Biochemist: The target is arsenate reductase (glutaredoxin) from Actinomycetota, and the binder is a nanobody, numbered sequentially along its chain.
Target: MDPVTVFHNPRCSKSRGALELLRARGIEPVVVEYLKDPLDRAGLERILGATGVAPAALVRNDGRFRELGLDRADCATREQVVGVLLAHPELMERPVVFVGERAVIARPPEKVAELLD
Starting binder: QVQLVESGGGLVQAGGSLRLSCAASGFTSSSFFMYWYRQAPGKEREWVAAIIEGFNRIEYADSVKGRFTISRDNAKNTVYLQMNSLKPEDTAVYYCYVWNDGSYWGQGTQVTVSA

Predicted starting complex, target first:
Amino acid sequence: MDPVTVFHNPRCSKSRGALELLRARGIEPVVVEYLKDPLDRAGLERILGATGVAPAALVRNDGRFRELGLDRADCATREQVVGVLLAHPELMERPVVFVGERAVIARPPEKVAELLD
Amino acid sequence: QVQLVESGGGLVQAGGSLRLSCAASGFTSSSFFMYWYRQAPGKEREWVAAIIEGFNRIEYADSVKGRFTISRDNAKNTVYLQMNSLKPEDTAVYYCYVWNDGSYWGQGTQVTVSA
């Protein structure tokens, strides 16, 4: 089985739910609490490449986004999204789950099953 | 074309040390995810250490923290696992996994720790 890595926010119920689903299947992932240490450009680009999401989908559209005075029009391209998430890592959508080279944003948590046999 | 070759395994007494190497050939990028896994007889593979370079992370499984150290030499495209204070329960085949432009497993190296 390919390596499993979870980009985890312990305060997020979907992020906790993804870990619970993996562990219920006997899978102990590498857990990265990405808010504790700096993210760099290469890591964000790997997330975008592996998930294949439109770049804007990786940026949360929540109260924090509005508090920062950000504009969704400035979160459209890969370069813009990487820039926003380097400055404001709390805005990254989570959890991001990798199985080998493939990844999903596990919202709902059950989407991790798409990466499993 | 890309190959991973683990080496450095062997027989060692409890309390001893070994250093495993994972030499990668055919890679052209310096940024990659690297994992050491191990598999004991009759058990599933489990991860023991990881370098997740795009996130500047080194992670260890709880069972090896403080005893094992993962490191890399970019000039040689080699990842190391320094294993100290070895215990009989560390006995396993140790595998290297690398994700770069593609993902690859090594063939494994046997580590046997005698009581």
What does the site look like?

Structural biologist: On the target, strand residues T5, F7, V30, V32 and F98 form a greasy floor. Around it lie the chain start, M1 to P3, the helix residues G43, R46 and I47, and loops carrying the acids D37 and E101. Every structure and every verdict on binding here is computed; none comes from an experiment. Each trial is judged against the baseline, the best design up to that point.

Biochemist: Trial 1 is Y97P+D101R+S103T, all in CDR3. What did the old residues do?

Structural biologist: Y97 lies against the target's P3, D101 has no lasting contact, and S103 hydrogen-bonds E101 through both backbone and side chain. With the three swaps, predicted affinity increases, so all three join the baseline. T103 now hydrogen-bonds D2 and rests on D2 and P3, while P97 only grazes P3. R101 makes no steady contact, but losing a negative charge near the target's acids may help. The trial cannot split the credit.

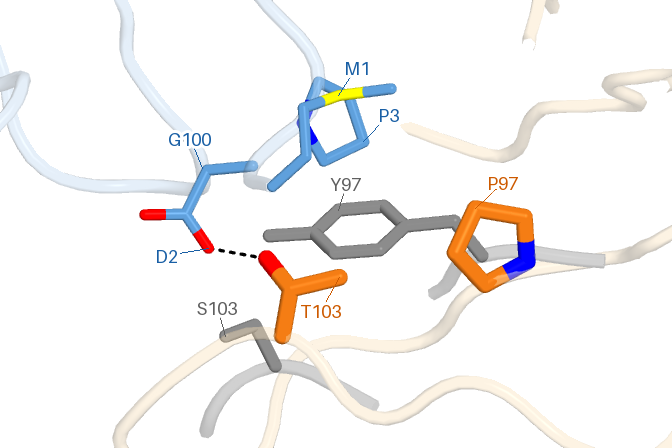
Close-up of Y97P and S103T, old side chains gray and new ones orange, with the target's M1, D2, P3 and G100 in blue. Throughout, dashed lines are the polar contacts of just the one model drawn; the description keeps to bonds found in a majority of the models.

Biochemist: Trial 2 is W99H, also in CDR3. W99 covers the target's G100, E101 and R102. Does histidine hold up there?

Structural biologist: The swap is predicted to weaken binding, and W99 stays. H99 turns to D2 and P3, hydrogen-bonding D2, but leaves G100 and its neighbors. The new polar contact probably doesn't repay that lost surface.

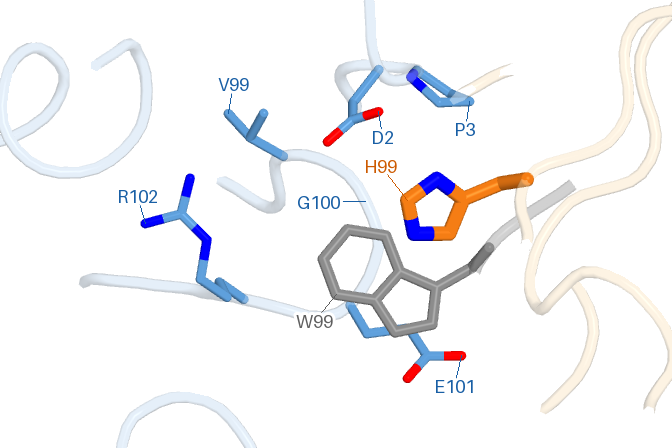
Close-up of W99H with the target's D2, P3, V99, G100, E101 and R102.

Biochemist: Trial 3 is R57K in CDR2. R57 lies along the target's V32 and D37, with a salt bridge to D37 and a hydrogen bond to D37's backbone. What does lysine change?

Structural biologist: Predicted affinity holds about level, so the baseline keeps R57. K57 retains the packing and the salt bridge but drops the backbone hydrogen bond. Presumably the positive charge facing D37 matters most.

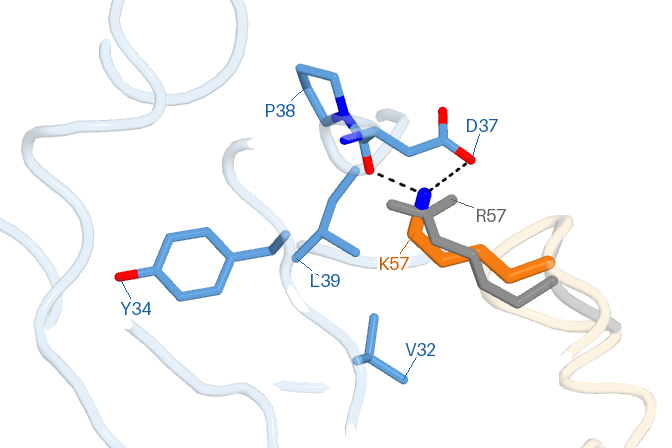
Close-up of R57K with the target's V32, Y34, D37, P38 and L39.

Biochemist: Trial 4 is N56R+E59M+W99K. N56 sits in CDR2 and grazes the target's D40, E59 rests on V30, and W99 still covers G100 to R102. How does the trio fare?

Structural biologist: Predicted affinity decreases sharply, and none of the three is kept. The model can't place this variant reliably, so there are no new contacts to read and nothing to say which swap does the harm.

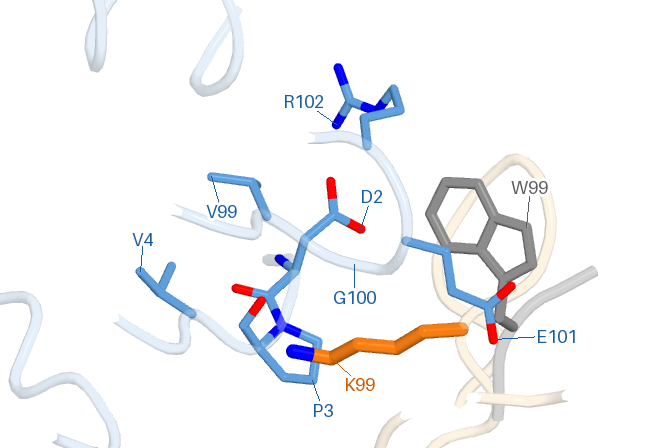
Close-up of W99K, the variant laid onto the earlier design's pose, with the target's D2, P3, V4, V99, G100, E101 and R102.

Biochemist: Trial 5 is I52L in CDR2. I52 just brushes the target's T5, V30 and V32. Does so small a change register?

Structural biologist: It is predicted to strengthen binding by a large margin, and L52 enters the baseline. Yet L52 brushes the same three residues. Elsewhere, F32 gains E101 while A50 loses V30. The contacts don't explain a gain this big; since the two side chains are equally greasy and differ in branching, shape is a plausible reason.

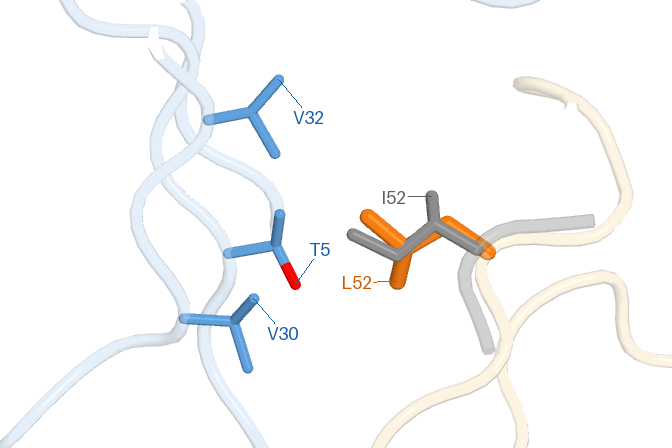
Close-up of I52L with the target's T5, V30 and V32.

Biochemist: Trial 6 is L52F+F55L+T103N. L52 is the residue just discussed, F55 in CDR2 spans the target's F7, G43, R46, I47 and F98, and T103 holds D2 and P3. What comes of it?

Structural biologist: A large drop in predicted affinity, so the baseline stands. There is no trustworthy pose to inspect. Extra bulk at 52 is one suspect, but the loss of F55's ring is tangled up with it.

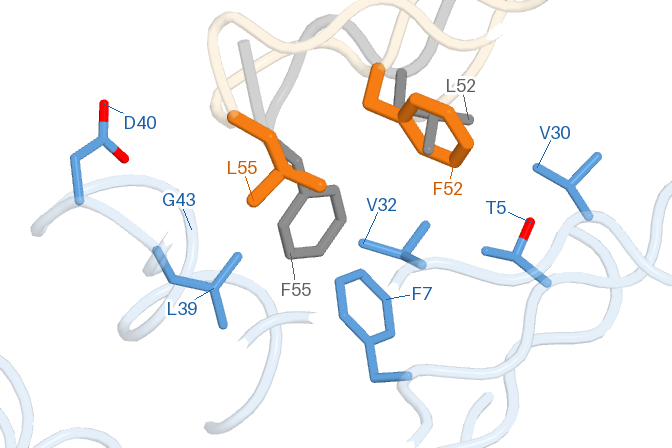
Close-up of L52F and F55L with the target's T5, F7, V30, V32, L39, D40 and G43.

Biochemist: Trial 7 is S30G+F32P+F33L+G54A, three in CDR1 and one in CDR2. What is at stake?

Structural biologist: S30 grazes the target's E101. F32 lies on R46, F98 and E101, and its backbone hydrogen-bonds E101. F33 sits on F98, and G54 skims A42, G43 and R46. Together the swaps are predicted to weaken binding severely, and none is adopted. Residues 30, 32 and 33 all end up without steady contact, though A54 does rest on R46. Losing two aromatic rings near F98 is a likely cause.

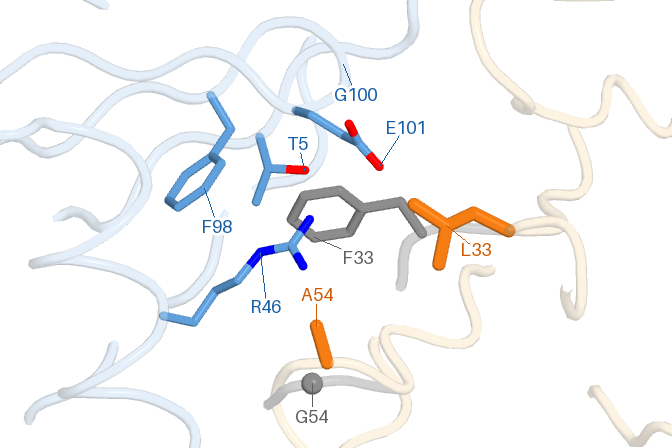
Close-up of F33L and G54A with the target's T5, R46, F98, G100 and E101.

Biochemist: Trial 8 is Y35W+N56R+R57A+T103K. Y35, in CDR1, lies on the target's P3 and V30 and hydrogen-bonds T5. N56 has no steady contact now, R57 grips D37, and T103 bonds to D2. Where does that lead?

Structural biologist: Predicted affinity decreases by a wide margin, and the baseline is unchanged. The pose is too uncertain to give contacts. Alanine can't offer D37 a charge, which makes R57A a suspect, though not a proven one.

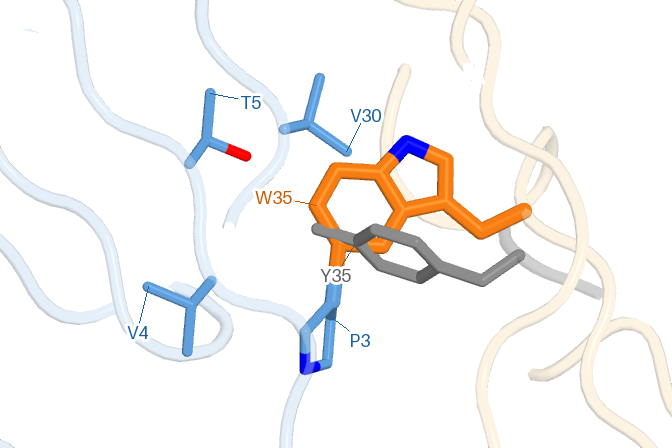
Close-up of Y35W with the target's P3, V4, T5 and V30.

Biochemist: Trial 9 is S31Q+E59W+W99Y. S31 in CDR1 hydrogen-bonds the target's E101, E59 rests on V30, and W99 covers G100 to R102. What is the verdict?

Structural biologist: Much weaker predicted binding, so S31, E59 and W99 remain. Again the model settles on no dependable arrangement, and the cause can't be assigned to any one swap.

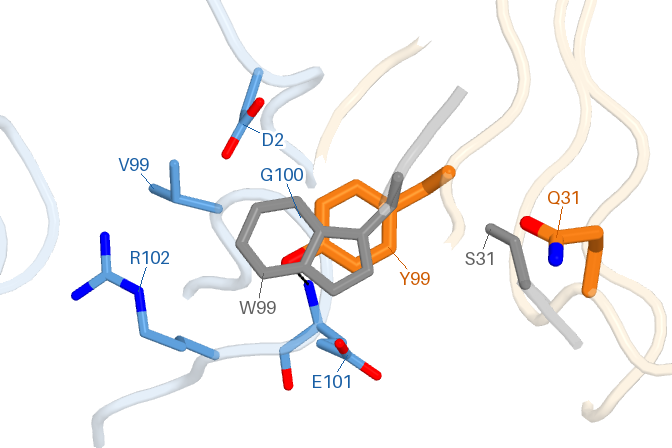
Close-up of S31Q and W99Y with the target's D2, V99, G100, E101 and R102.

Biochemist: Trial 10 is S30R+L52A+F55W. S30 grazes the target's E101, L52 brushes T5, V30 and V32, and F55 spans F7, G43, R46, I47 and F98. Does the set pay off?

Structural biologist: It is predicted to weaken binding greatly, and the baseline keeps all three old residues. R30 and A52 find no lasting contact. W55 still meets F7 and G43 and adds L39 and D40, but leaves R46, I47 and F98. Its larger ring system probably doesn't fit where phenylalanine did, though L52A may share the blame.

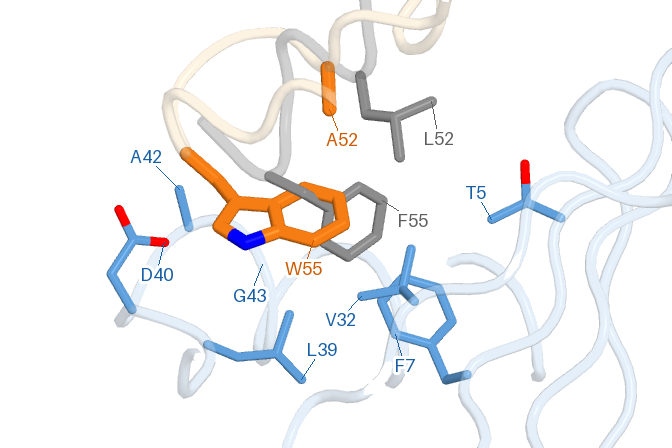
Close-up of L52A and F55W with the target's T5, F7, V32, L39, D40, A42 and G43.

Biochemist: Trial 11 is F32P+Y35W+N56T+R57L. F32 lies on the target's R46, F98 and E101; Y35 touches P3 and V30 and bonds to T5; N56 is idle; R57 pairs with D37. What happens?

Structural biologist: Predicted affinity falls steeply, and nothing is carried forward. P32 touches nothing steadily, W35 keeps P3 alone, and L57 merely skims V32, D37 and P38. T56 does gain a hydrogen bond to D40. Leucine's lack of charge opposite D37 is a reasonable part of the explanation.

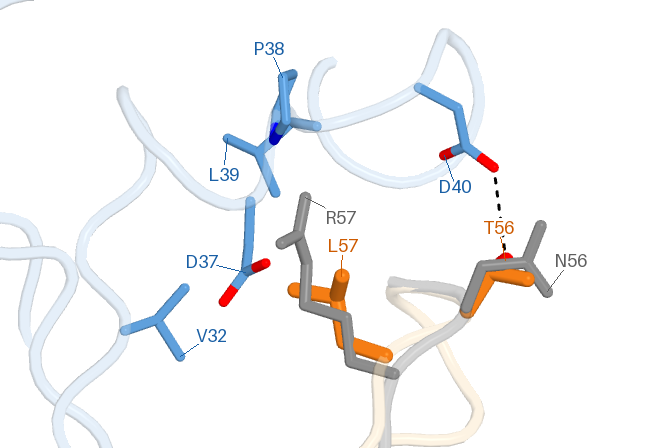
Close-up of N56T and R57L with the target's V32, D37, P38, L39 and D40.

Biochemist: Trial 12 is S31I+Y35F+W99Q+G102R. S31 hydrogen-bonds the target's E101, Y35 touches P3 and V30 and bonds to T5, W99 covers G100 to R102, and G102 in CDR3 has no steady contact. How does this one score against the baseline?

Structural biologist: It is predicted to strengthen binding, and all four swaps are carried forward. F35 keeps P3 and V30 without the T5 bond, while I31 and R102 have no steady contact. Q99 lies on P3 and G100 and hydrogen-bonds the backbone of both. That polar side chain may suit the exposed backbone there, but the gain belongs to the set.

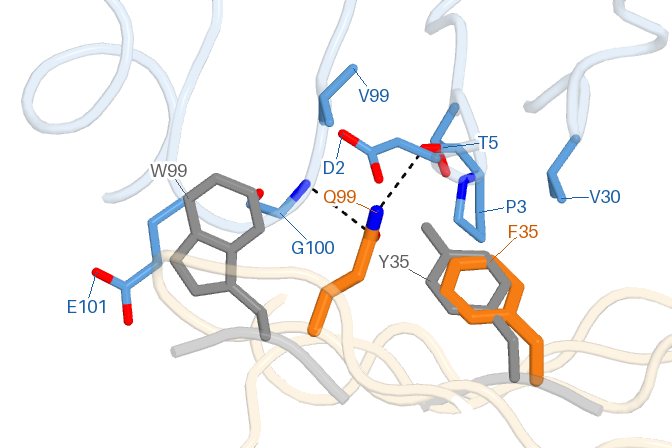
Close-up of Y35F and W99Q with the target's D2, P3, T5, V30, V99, G100 and E101.

Biochemist: Trial 13 is Q99E, changing the glutamine that bonds to the backbone of the target's P3 and G100. Is a near-identical shape enough?

Structural biologist: No: predicted affinity decreases, and Q99 stays. E99 still touches both residues and bonds to G100's backbone, but loses the bond to P3's. A negative charge near D2 and E101 is probably unwelcome.

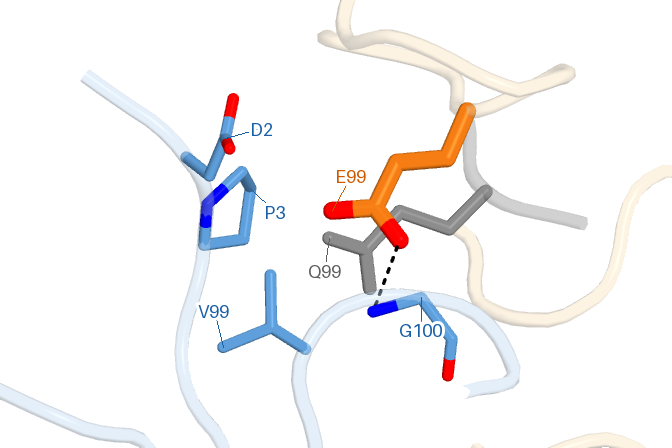
Close-up of Q99E with the target's D2, P3, V99 and G100.

Biochemist: Trial 14 is F32Y+R57S+P97Y. F32 lies on the target's R46, F98, G100 and E101, R57 pairs with D37, and P97 rests on P3. What do the predictions say?

Structural biologist: Binding is expected to be far weaker, so the baseline holds. No reliable pose emerges. Serine, like alanine and leucine before it, brings no charge to D37, but the other two swaps could matter as well.

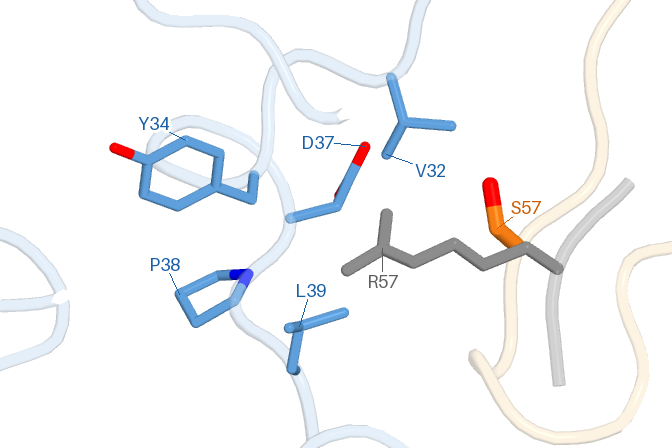
Close-up of R57S with the target's V32, Y34, D37, P38 and L39.

Biochemist: Trial 15 is A50M+G54E+R101N. A50 in CDR2 touches the target's V30, G54 skims A42, G43 and R46, and R101 grazes E101. Do the replacements add anything?

Structural biologist: They add contacts, yet predicted affinity decreases and the old residues stay. M50 reaches T5 as well as V30, E54 forms a salt bridge with R46, and N101's backbone hydrogen-bonds E101. Meanwhile F32 loses F98, and W47 loses E28 and its bond to P29's backbone. The new contacts apparently don't cover those losses.

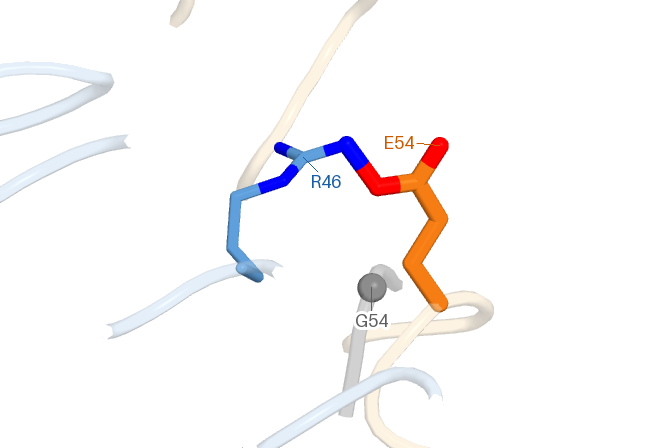
Close-up of G54E with the target's R46.

Biochemist: Trial 16 is F33E, alone in CDR1, where F33 sits on the target's F98. Can an acid work there?

Structural biologist: The swap is predicted to weaken binding, and F33 is retained. E33 forms a salt bridge with R46, but neighboring F32 loses R46, F98 and G100. One charge pair seems a poor trade for aromatic contact with F98.

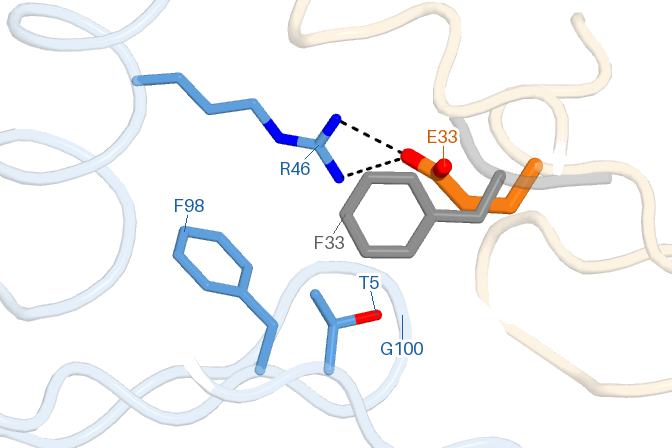
Close-up of F33E with the target's T5, R46, F98 and G100.

Biochemist: Trial 17 is F33I+A50K+L52I+P97I. F33 sits on the target's F98, A50 on V30, L52 on T5 and P97 on P3. What follows?

Structural biologist: A severe loss of predicted affinity, with no swap kept. The pose can't be trusted, so contacts give no reason. A lysine facing greasy V30 is one candidate, and L52I also reverses an earlier gain.

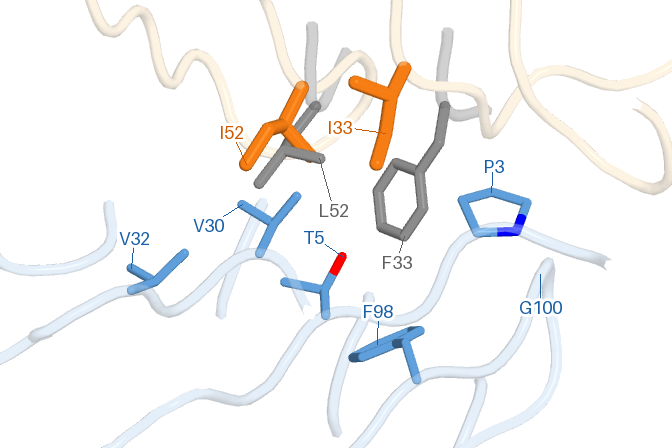
Close-up of F33I and L52I with the target's P3, T5, V30, V32, F98 and G100.

Biochemist: Trial 18 is Q99W+R101S+T103S. Q99 bonds to the backbone of the target's P3 and G100, R101 grazes E101, and T103 holds D2 and P3. Does tryptophan do better at 99 in this setting?

Structural biologist: Predicted affinity decreases, and the baseline stays put. W99 touches D2, V99 and G100 but makes neither backbone bond, which may be the main cost. S103 keeps its bond to D2 but leaves P3, S101 touches nothing steadily, and N100 loses its backbone pairing with E101.

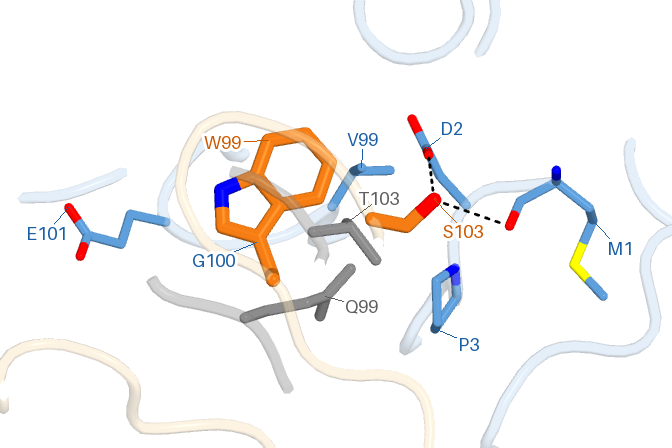
Close-up of Q99W and T103S with the target's M1, D2, P3, V99, G100 and E101.

Biochemist: Which design comes out on top, then?

Structural biologist: The one from trial 12, carrying S31I, Y35F, I52L, Y97P, W99Q, D101R, G102R and S103T. It is predicted to bind far more strongly than the start, in a confidently modelled pose.
Final binder: QVQLVESGGGLVQAGGSLRLSCAASGFTSSIFFMFWYRQAPGKEREWVAAILEGFNRIEYADSVKGRFTISRDNAKNTVYLQMNSLKPEDTAVYYCPVQNRRTYWGQGTQVTVSA

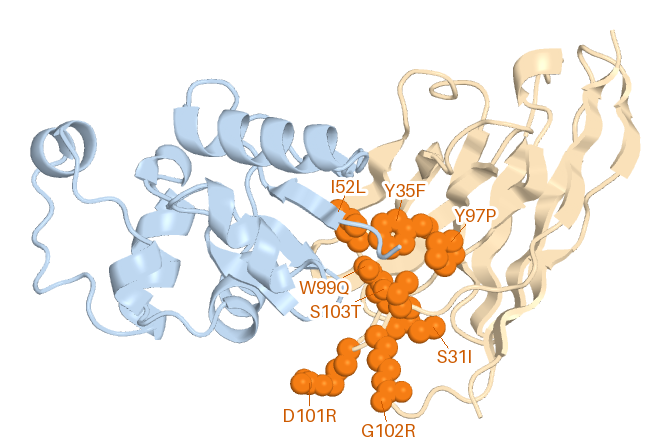
The whole final complex, target pale blue and binder pale orange, with the side chains that differ from the start as orange spheres.

Biochemist: What does this target want from a binder?

Structural biologist: The predictions favor aromatic rings over the greasy floor: F32 and F33 around F98, and F55 reaching from F7 to R46 and I47. Acid at 33 hurts on its own; the other replacements at these three positions lost only in company, so their individual costs are unproven. Position 52 favors leucine over isoleucine, the clearest single gain, while phenylalanine and alanine appeared only in losing sets.

Position 57 needs a positive charge for D37. Lysine matches arginine, and every uncharged replacement sat in a losing set. Near the chain start, the modelled interface uses F35 and P97 against P3, and T103 bonded to D2. At 99, a neutral polar side chain that reaches the backbone of P3 and G100 looks best; histidine did worse than tryptophan, and glutamate worse than glutamine.

Avoid adding acids near D2 and E101, and don't count a new salt bridge to R46 as a gain if the aromatic contacts slip.